Student: The target is a putative toxin-antitoxin system toxin component from Anaerococcus, possibly just one domain of it.

Target sequence: MNKRDIDVIVNKLIKKAGSNDLKDIISYLDIKIKKYDGKSFYLKNKNNKYIYLDINTPEEKQDFALAHELGHSILHNSEIGQSFIYRVKSQQIENEANYFAFKILGKEIDPTYNFTINQYANMLNVNEEVIEYVVEG

Starting nanobody: QVQLVESGGGLVQPGGSLRLSCVDSRSLSIILERNWYRQAPGKERELVAALYIKGNTNYADSVKGRFTISRDNAKNTVYLQMRDLKPEDTAVYYCNLDALVLLGPNPWGQGTQVTVSS

Predicted structure:
Amino acid sequence: MNKRDIDVIVNKLIKKAGSNDLKDIISYLDIKIKKYDGKSFYLKNKNNKYIYLDINTPEEKQDFALAHELGHSILHNSEIGQSFIYRVKSQQIENEANYFAFKILGKEIDPTYNFTINQYANMLNVNEEVIEYVVEG
Amino acid sequence: QVQLVESGGGLVQPGGSLRLSCVDSRSLSIILERNWYRQAPGKERELVAALYIKGNTNYADSVKGRFTISRDNAKNTVYLQMRDLKPEDTAVYYCNLDALVLLGPNPWGQGTQVTVSS
């Protein structure tokens, strides 16, 4: 899935939810958030949808981690389910979830700063690999 | 690509009941709206019932109190239970899903015919 397709999906979701606030969007989608000691993931059973967040995620990174898992739930969920998605995860699948998270949180690269990748990552509180993908042509 | 498959139509007398089914073989991750439409001969396709992601519903005035939309998530199926059927309910019925990952227009399937006649 390319960046333009993800932009369309993010814009559609914000419009349908009637809010650009991440927690409002997750509530609109009827997704419950849980914390646990382990790697973050998305789970759908018969009646419920959950995002499980790693309890060890630093507070300043929690919104991005949540938005990243939301990206997987929307972009990478299949009929085989999330176990299949995690088994065949690739750097491109992670890049797509990171791009989704960047866009749904309303983050932008302001080129007038003329910052390095490291400086943008620190300013926007994301990992460098997120900036690298966002600015890639 | 595999599409929605409607079934459960048929010929029924006035006052009768039918239950329509719609199976989504794609197992889409997030479905915002589940809809039933109908199209009678010579008329435009109209929305009959909607089931939204939060569980709320919307019905056309002409079917309120007689039709019920529901779902079975384990079977990837949406239902339209039709009761107290009238001749004006005669139409081809179509289901339609609005999912986040669907970027272009969804083509309509063949639908299922409902005929209400004495």

All structures and binding outcomes here come from computation rather than measurement.

The first design makes L32F in CDR1, numbering each chain sequentially. In the starting nanobody, our reference, L32 rests against target K16 and Y28. Is it true that L32F would leave binding unaffected?

Tutor: Yes, predicted binding is essentially unaffected. F32 keeps both contacts and reaches target K12 and L13, while binder I30 picks up target L29. However, binder S29 loses its hydrogen bond to the target's S73 backbone and its contact with N77, and binder I53 leaves target L29. Gains and losses may cancel, and the reference stays.

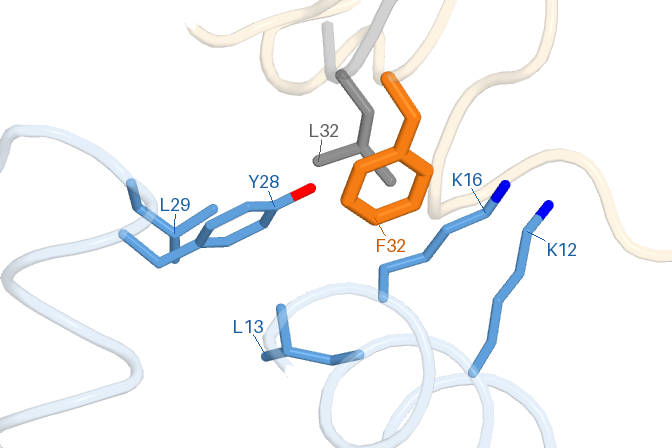
L32F with target K12, L13, K16, Y28 and L29, showing the old side chain in gray, the new one in orange and target residues in blue. Throughout, dashed lines are the polar contacts of just the one model drawn; only those that persist from model to model count as bonds in the text.

Student: Binder K54, in CDR2, lies against target Y28. Predict the outcome of K54V on complex formation.

Tutor: Complex formation is predicted to be disfavoured, so K54 stays. Valine still touches target Y28, though binder S29 loses target N77. A short, uncharged side chain may suit this spot less well than a long, positive one.

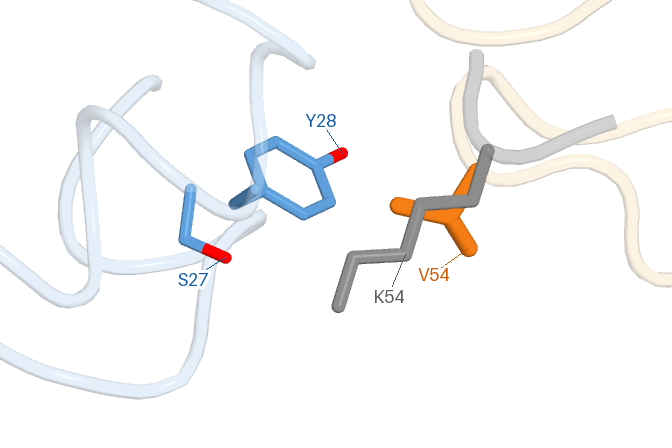
K54V with target S27 and Y28.

Student: Which direction does binding move with K54R, which puts arginine in place of that lysine beside target Y28?

Tutor: Nowhere; predicted binding stays about flat. R54 keeps target Y28 and adds a hydrogen bond to the target's S27 backbone and a salt bridge with its D30. Preserving length and charge probably makes arginine an adequate substitute, but the extra bonds bring no clear gain, and the reference keeps lysine.

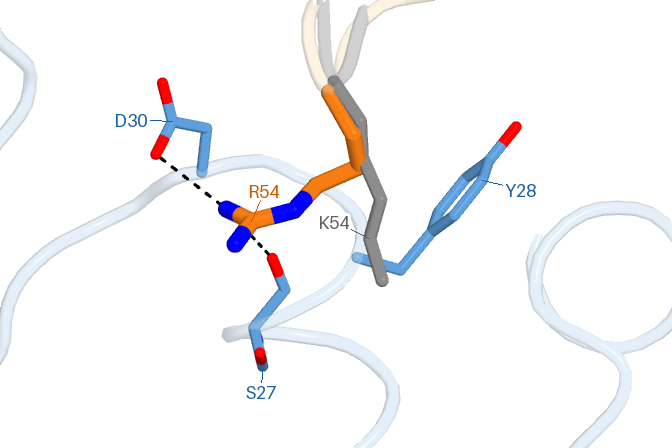
K54R with target S27, Y28 and D30.

Student: Binder D98, in CDR3, forms salt bridges with target K12 and K16. Is it true that D98N would leave binding unaffected?

Tutor: No, binding is predicted to drop. N98 makes only a hydrogen bond to target K12. Asparagine is about the size of aspartate but neutral, which suggests that the charge matters beside these lysines, a helical turn apart.

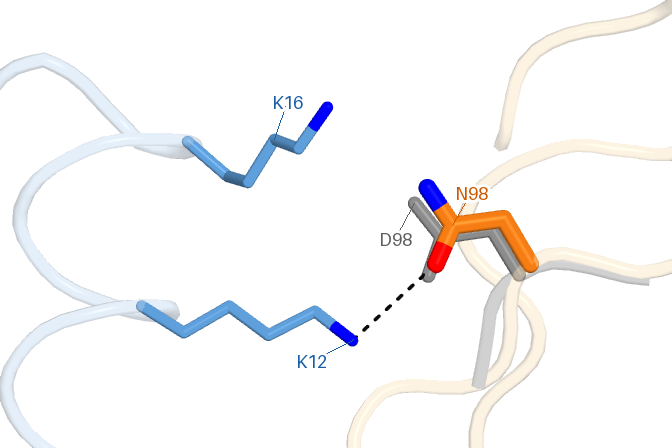
D98N with target K12 and K16.

Student: Binder I53, in CDR2, sits against target Y28 and L29. What do you predict for complex formation with I53G?

Tutor: It is predicted to be disfavoured. Glycine only grazes target Y28, L29, D30 and K49, although binder S29 gains a hydrogen bond to target Y42. Removing the side chain probably sacrifices useful hydrophobic packing and may also loosen the loop.

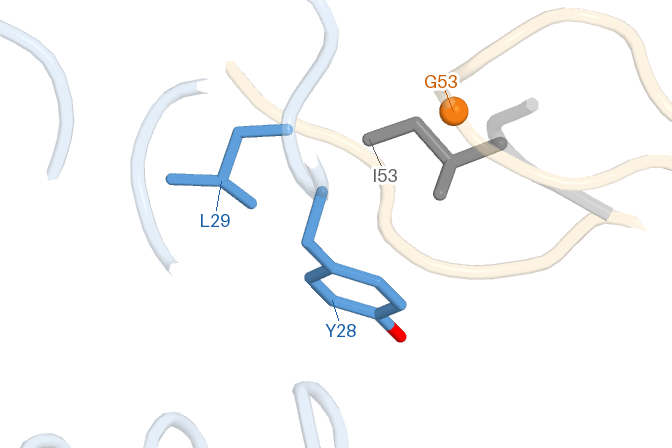
I53G with target Y28 and L29.

Student: Binder L103, in CDR3, leans on D5, V8 and I9 of a target helix. Which way does binding move with L103Y?

Tutor: It stays roughly level in the prediction, and leucine is retained. Y103 gives up those contacts and merely brushes target M1 and L75, while binder S29 loses target N77. The contacts do not explain why this costs so little.

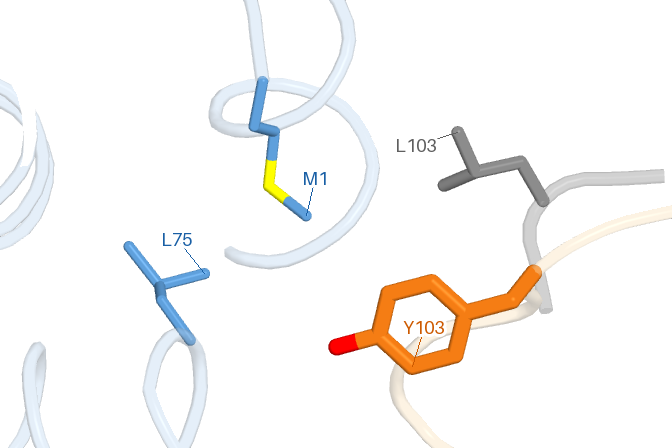
L103Y with target M1 and L75, the old binder laid onto the new pose.

Student: Binder E33, in CDR1, makes a salt bridge with target K16. Would E33P leave binding unaffected?

Tutor: No, predicted binding drops sharply. This design cannot be placed reliably on the target, so its contacts are unknown. Proline removes the negative charge and restricts the backbone, and either could be responsible.

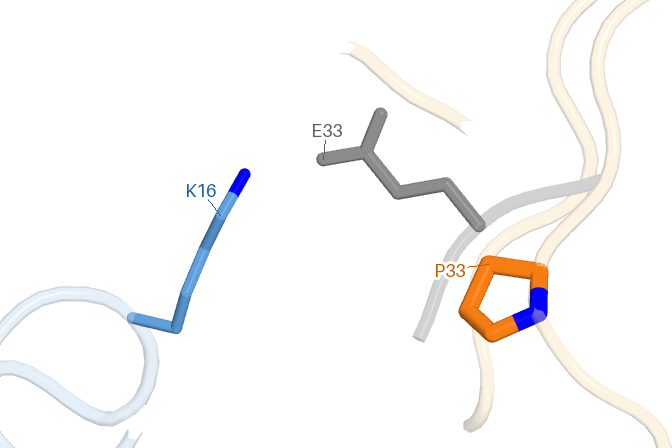
E33P with target K16, the variant laid onto the reference's pose.

Student: Predict the outcome on complex formation of D98W, replacing the aspartate that pairs with target K12 and K16.

Tutor: Complex formation is predicted to be strongly disfavoured, and no trustworthy arrangement of the two proteins emerges. Tryptophan cannot form the salt bridges, and its bulk may crowd the lysines.

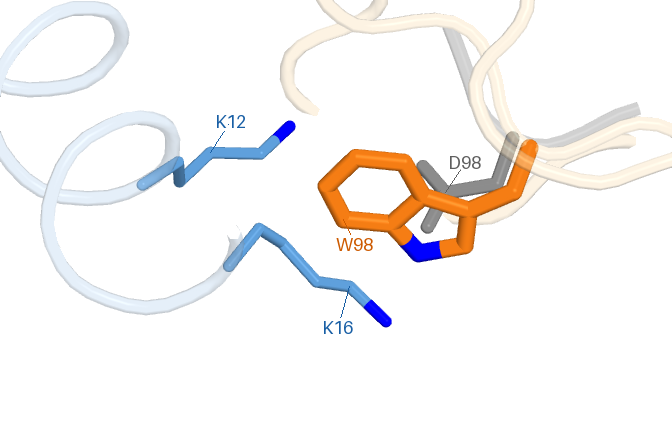
D98W with target K12 and K16.

Student: Binder L102, in CDR3, has only a glancing contact with target K12. Which direction does binding move with L102V?

Tutor: Computed binding stays about flat, so the mutation is not kept. Valine likewise just skims target K12. Neither side chain seems to contribute much to the interface.

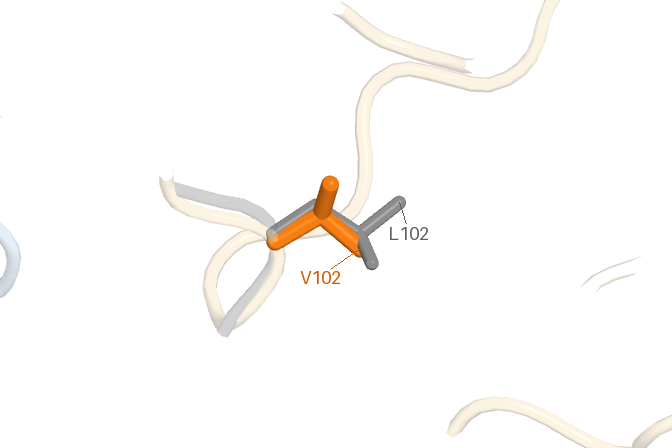
L102V, with no target residue close enough to be drawn.

Student: Is it true that D98G, at the position bridging target K12 and K16, would leave binding unaffected?

Tutor: No, binding is expected to fall steeply, and the binder's placement is too uncertain to read contacts from. Glycine cannot crowd anything, so bulk alone does not explain the results here. Asparagine, tryptophan and glycine all lack the charge; asparagine may suffer least because it preserves the shape and a hydrogen bond.

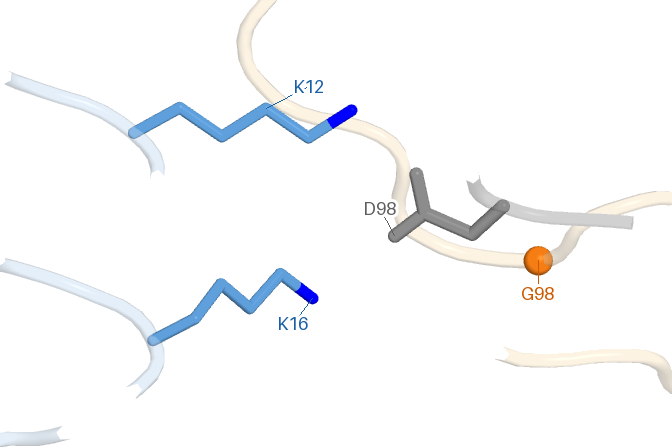
D98G with target K12 and K16, the variant laid onto the reference's pose.

Student: Back to binder K54, which rests on target Y28. What is the prediction for complex formation with K54I?

Tutor: It is predicted to be disfavoured. I54 still meets target Y28, while binder S29 loses its links to target S73 and N77. L32F loses those too at no net cost, so they may not be the cause. With valine and isoleucine both worse and arginine tolerated, position 54 appears to prefer a long, positive side chain.

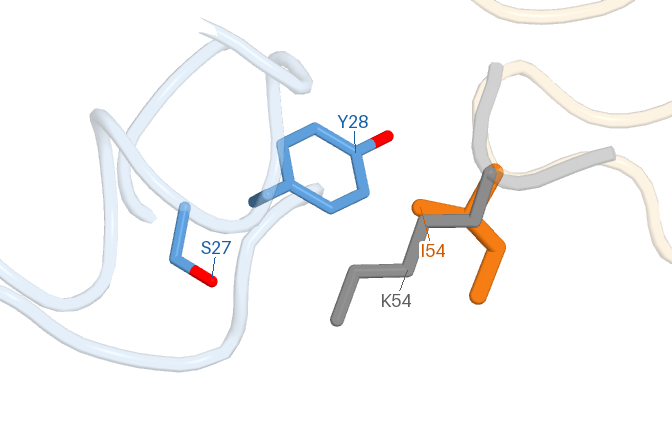
K54I with target S27 and Y28.

Student: Binder V101, in CDR3, touches target I74. Which direction does binding move with V101T?

Tutor: Upward, in the prediction, and this design becomes the reference. T101 sits against target I9 instead, and binder S29 loses its hydrogen bond to the target's S73 backbone. Threonine keeps valine's branched shape with a hydroxyl replacing a methyl, but no new hydrogen bond appears, so the contacts leave the gain unexplained.

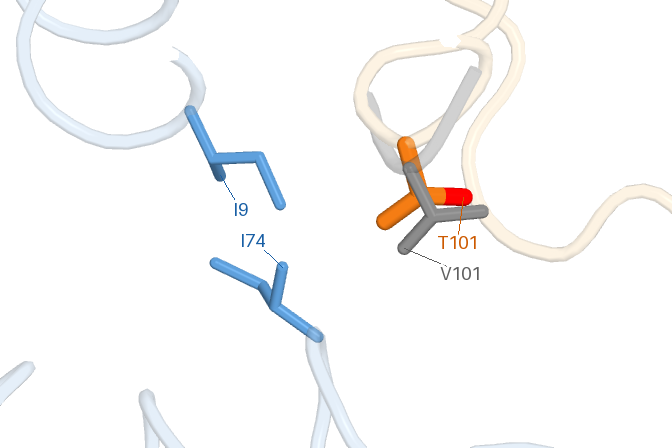
V101T with target I9 and I74.

Student: With T101 in place, binder L103 still lies on target D5, V8 and I9. Is it true that L103K would leave binding unaffected?

Tutor: No, modelled binding drops, and L103 stays. K103 forms a salt bridge with target D5 but loses the packing. Tyrosine also loses that packing and is tolerated, albeit in the earlier reference, so the penalty may come from putting a charge near the target's hydrophobic V8 and I9.

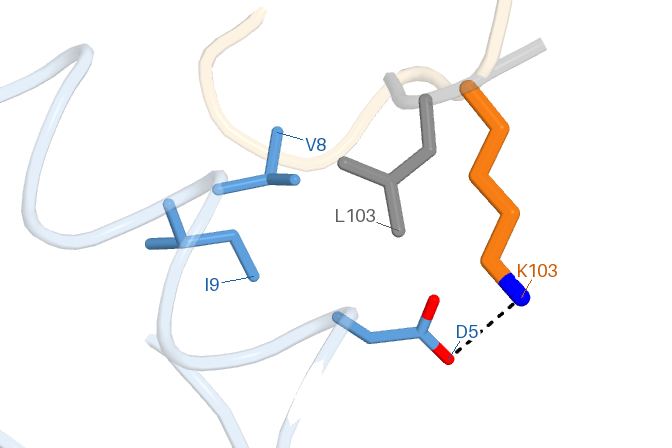
L103K with target D5, V8 and I9.

Student: Binder D98 also keeps its salt bridges to target K12 and K16 in this reference. Predict the outcome of D98N on complex formation here.

Tutor: It is again predicted to be disfavoured, so D98 remains. N98 is left with a hydrogen bond to target K12. The same result in both backgrounds strengthens the inference that this site needs a negative charge.

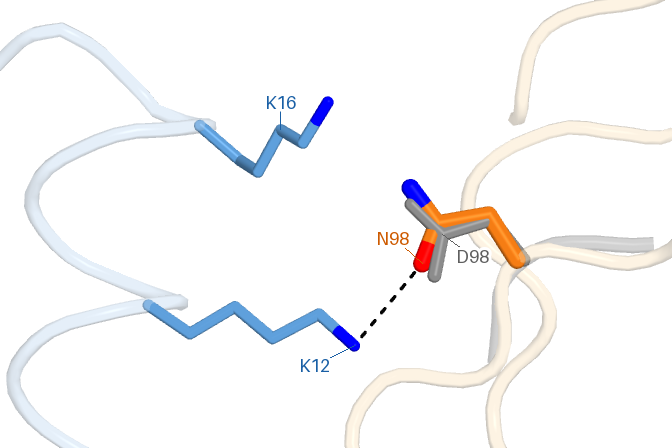
D98N in the design carrying T101, with target K12 and K16.

Student: Binder I30, in CDR1, touches target K49 in the starting design and target I74 in the current reference. Which way does binding move with I30F?

Tutor: Predicted binding moves upward, making this the new reference. F30 nestles among target L29, I31, K49, S73 and I74, and binder S29 gains a hydrogen bond to target N77. The larger aromatic side chain probably fills this mostly hydrophobic patch more completely than isoleucine does.

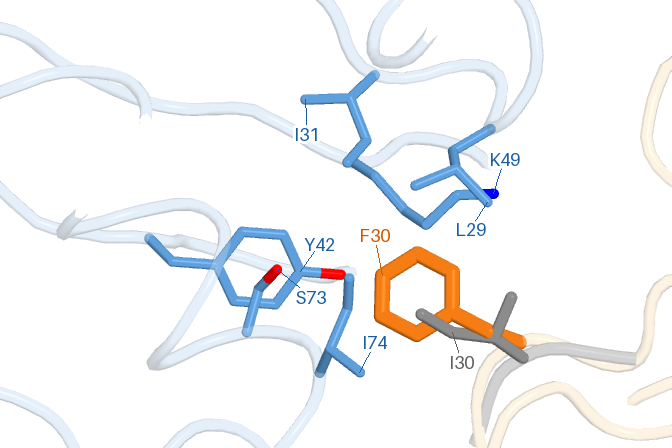
I30F with target L29, I31, Y42, K49, S73 and I74.

Student: Which design is best overall?

Tutor: The one carrying V101T and I30F: QVQLVESGGGLVQPGGSLRLSCVDSRSLSFILERNWYRQAPGKERELVAALYIKGNTNYADSVKGRFTISRDNAKNTVYLQMRDLKPEDTAVYYCNLDALTLLGPNPWGQGTQVTVSS

Its predicted binding is far better than the starting nanobody's, though confidence in the modelled interface is moderate.

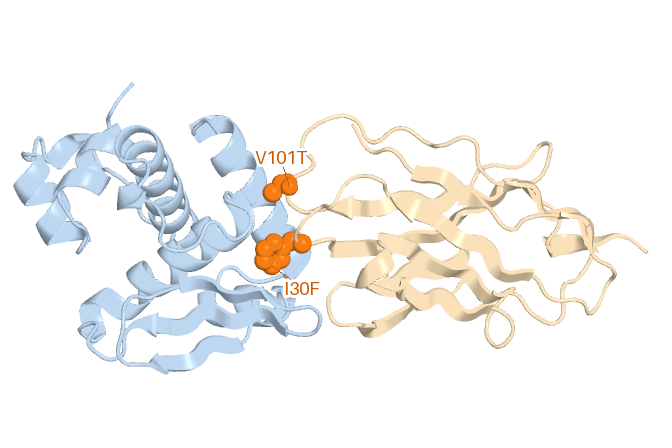
The whole final complex, with the target pale blue, the binder pale orange and the side chains changed by I30F and V101T as orange spheres.

Student: So what does this target want from a binder?

Tutor: The predictions favour acidic side chains facing target K12 and K16, supplied by binder D98 and E33. The case for D98 is firmer, since E33 is only compared with proline. They also favour hydrophobic packing, with an aromatic ring at binder position 30 against target L29, I31 and I74, and binder I53 against target Y28 and L29.

Elsewhere on the binder, they favour lysine or arginine at 54 and threonine over valine at 101. There is some latitude at 32, 102 and 103, where phenylalanine, valine and tyrosine, respectively, do about as well as leucine. The changes they argue against are neutralising 98, proline at 33, glycine at 53, valine or isoleucine at 54, and lysine at 103.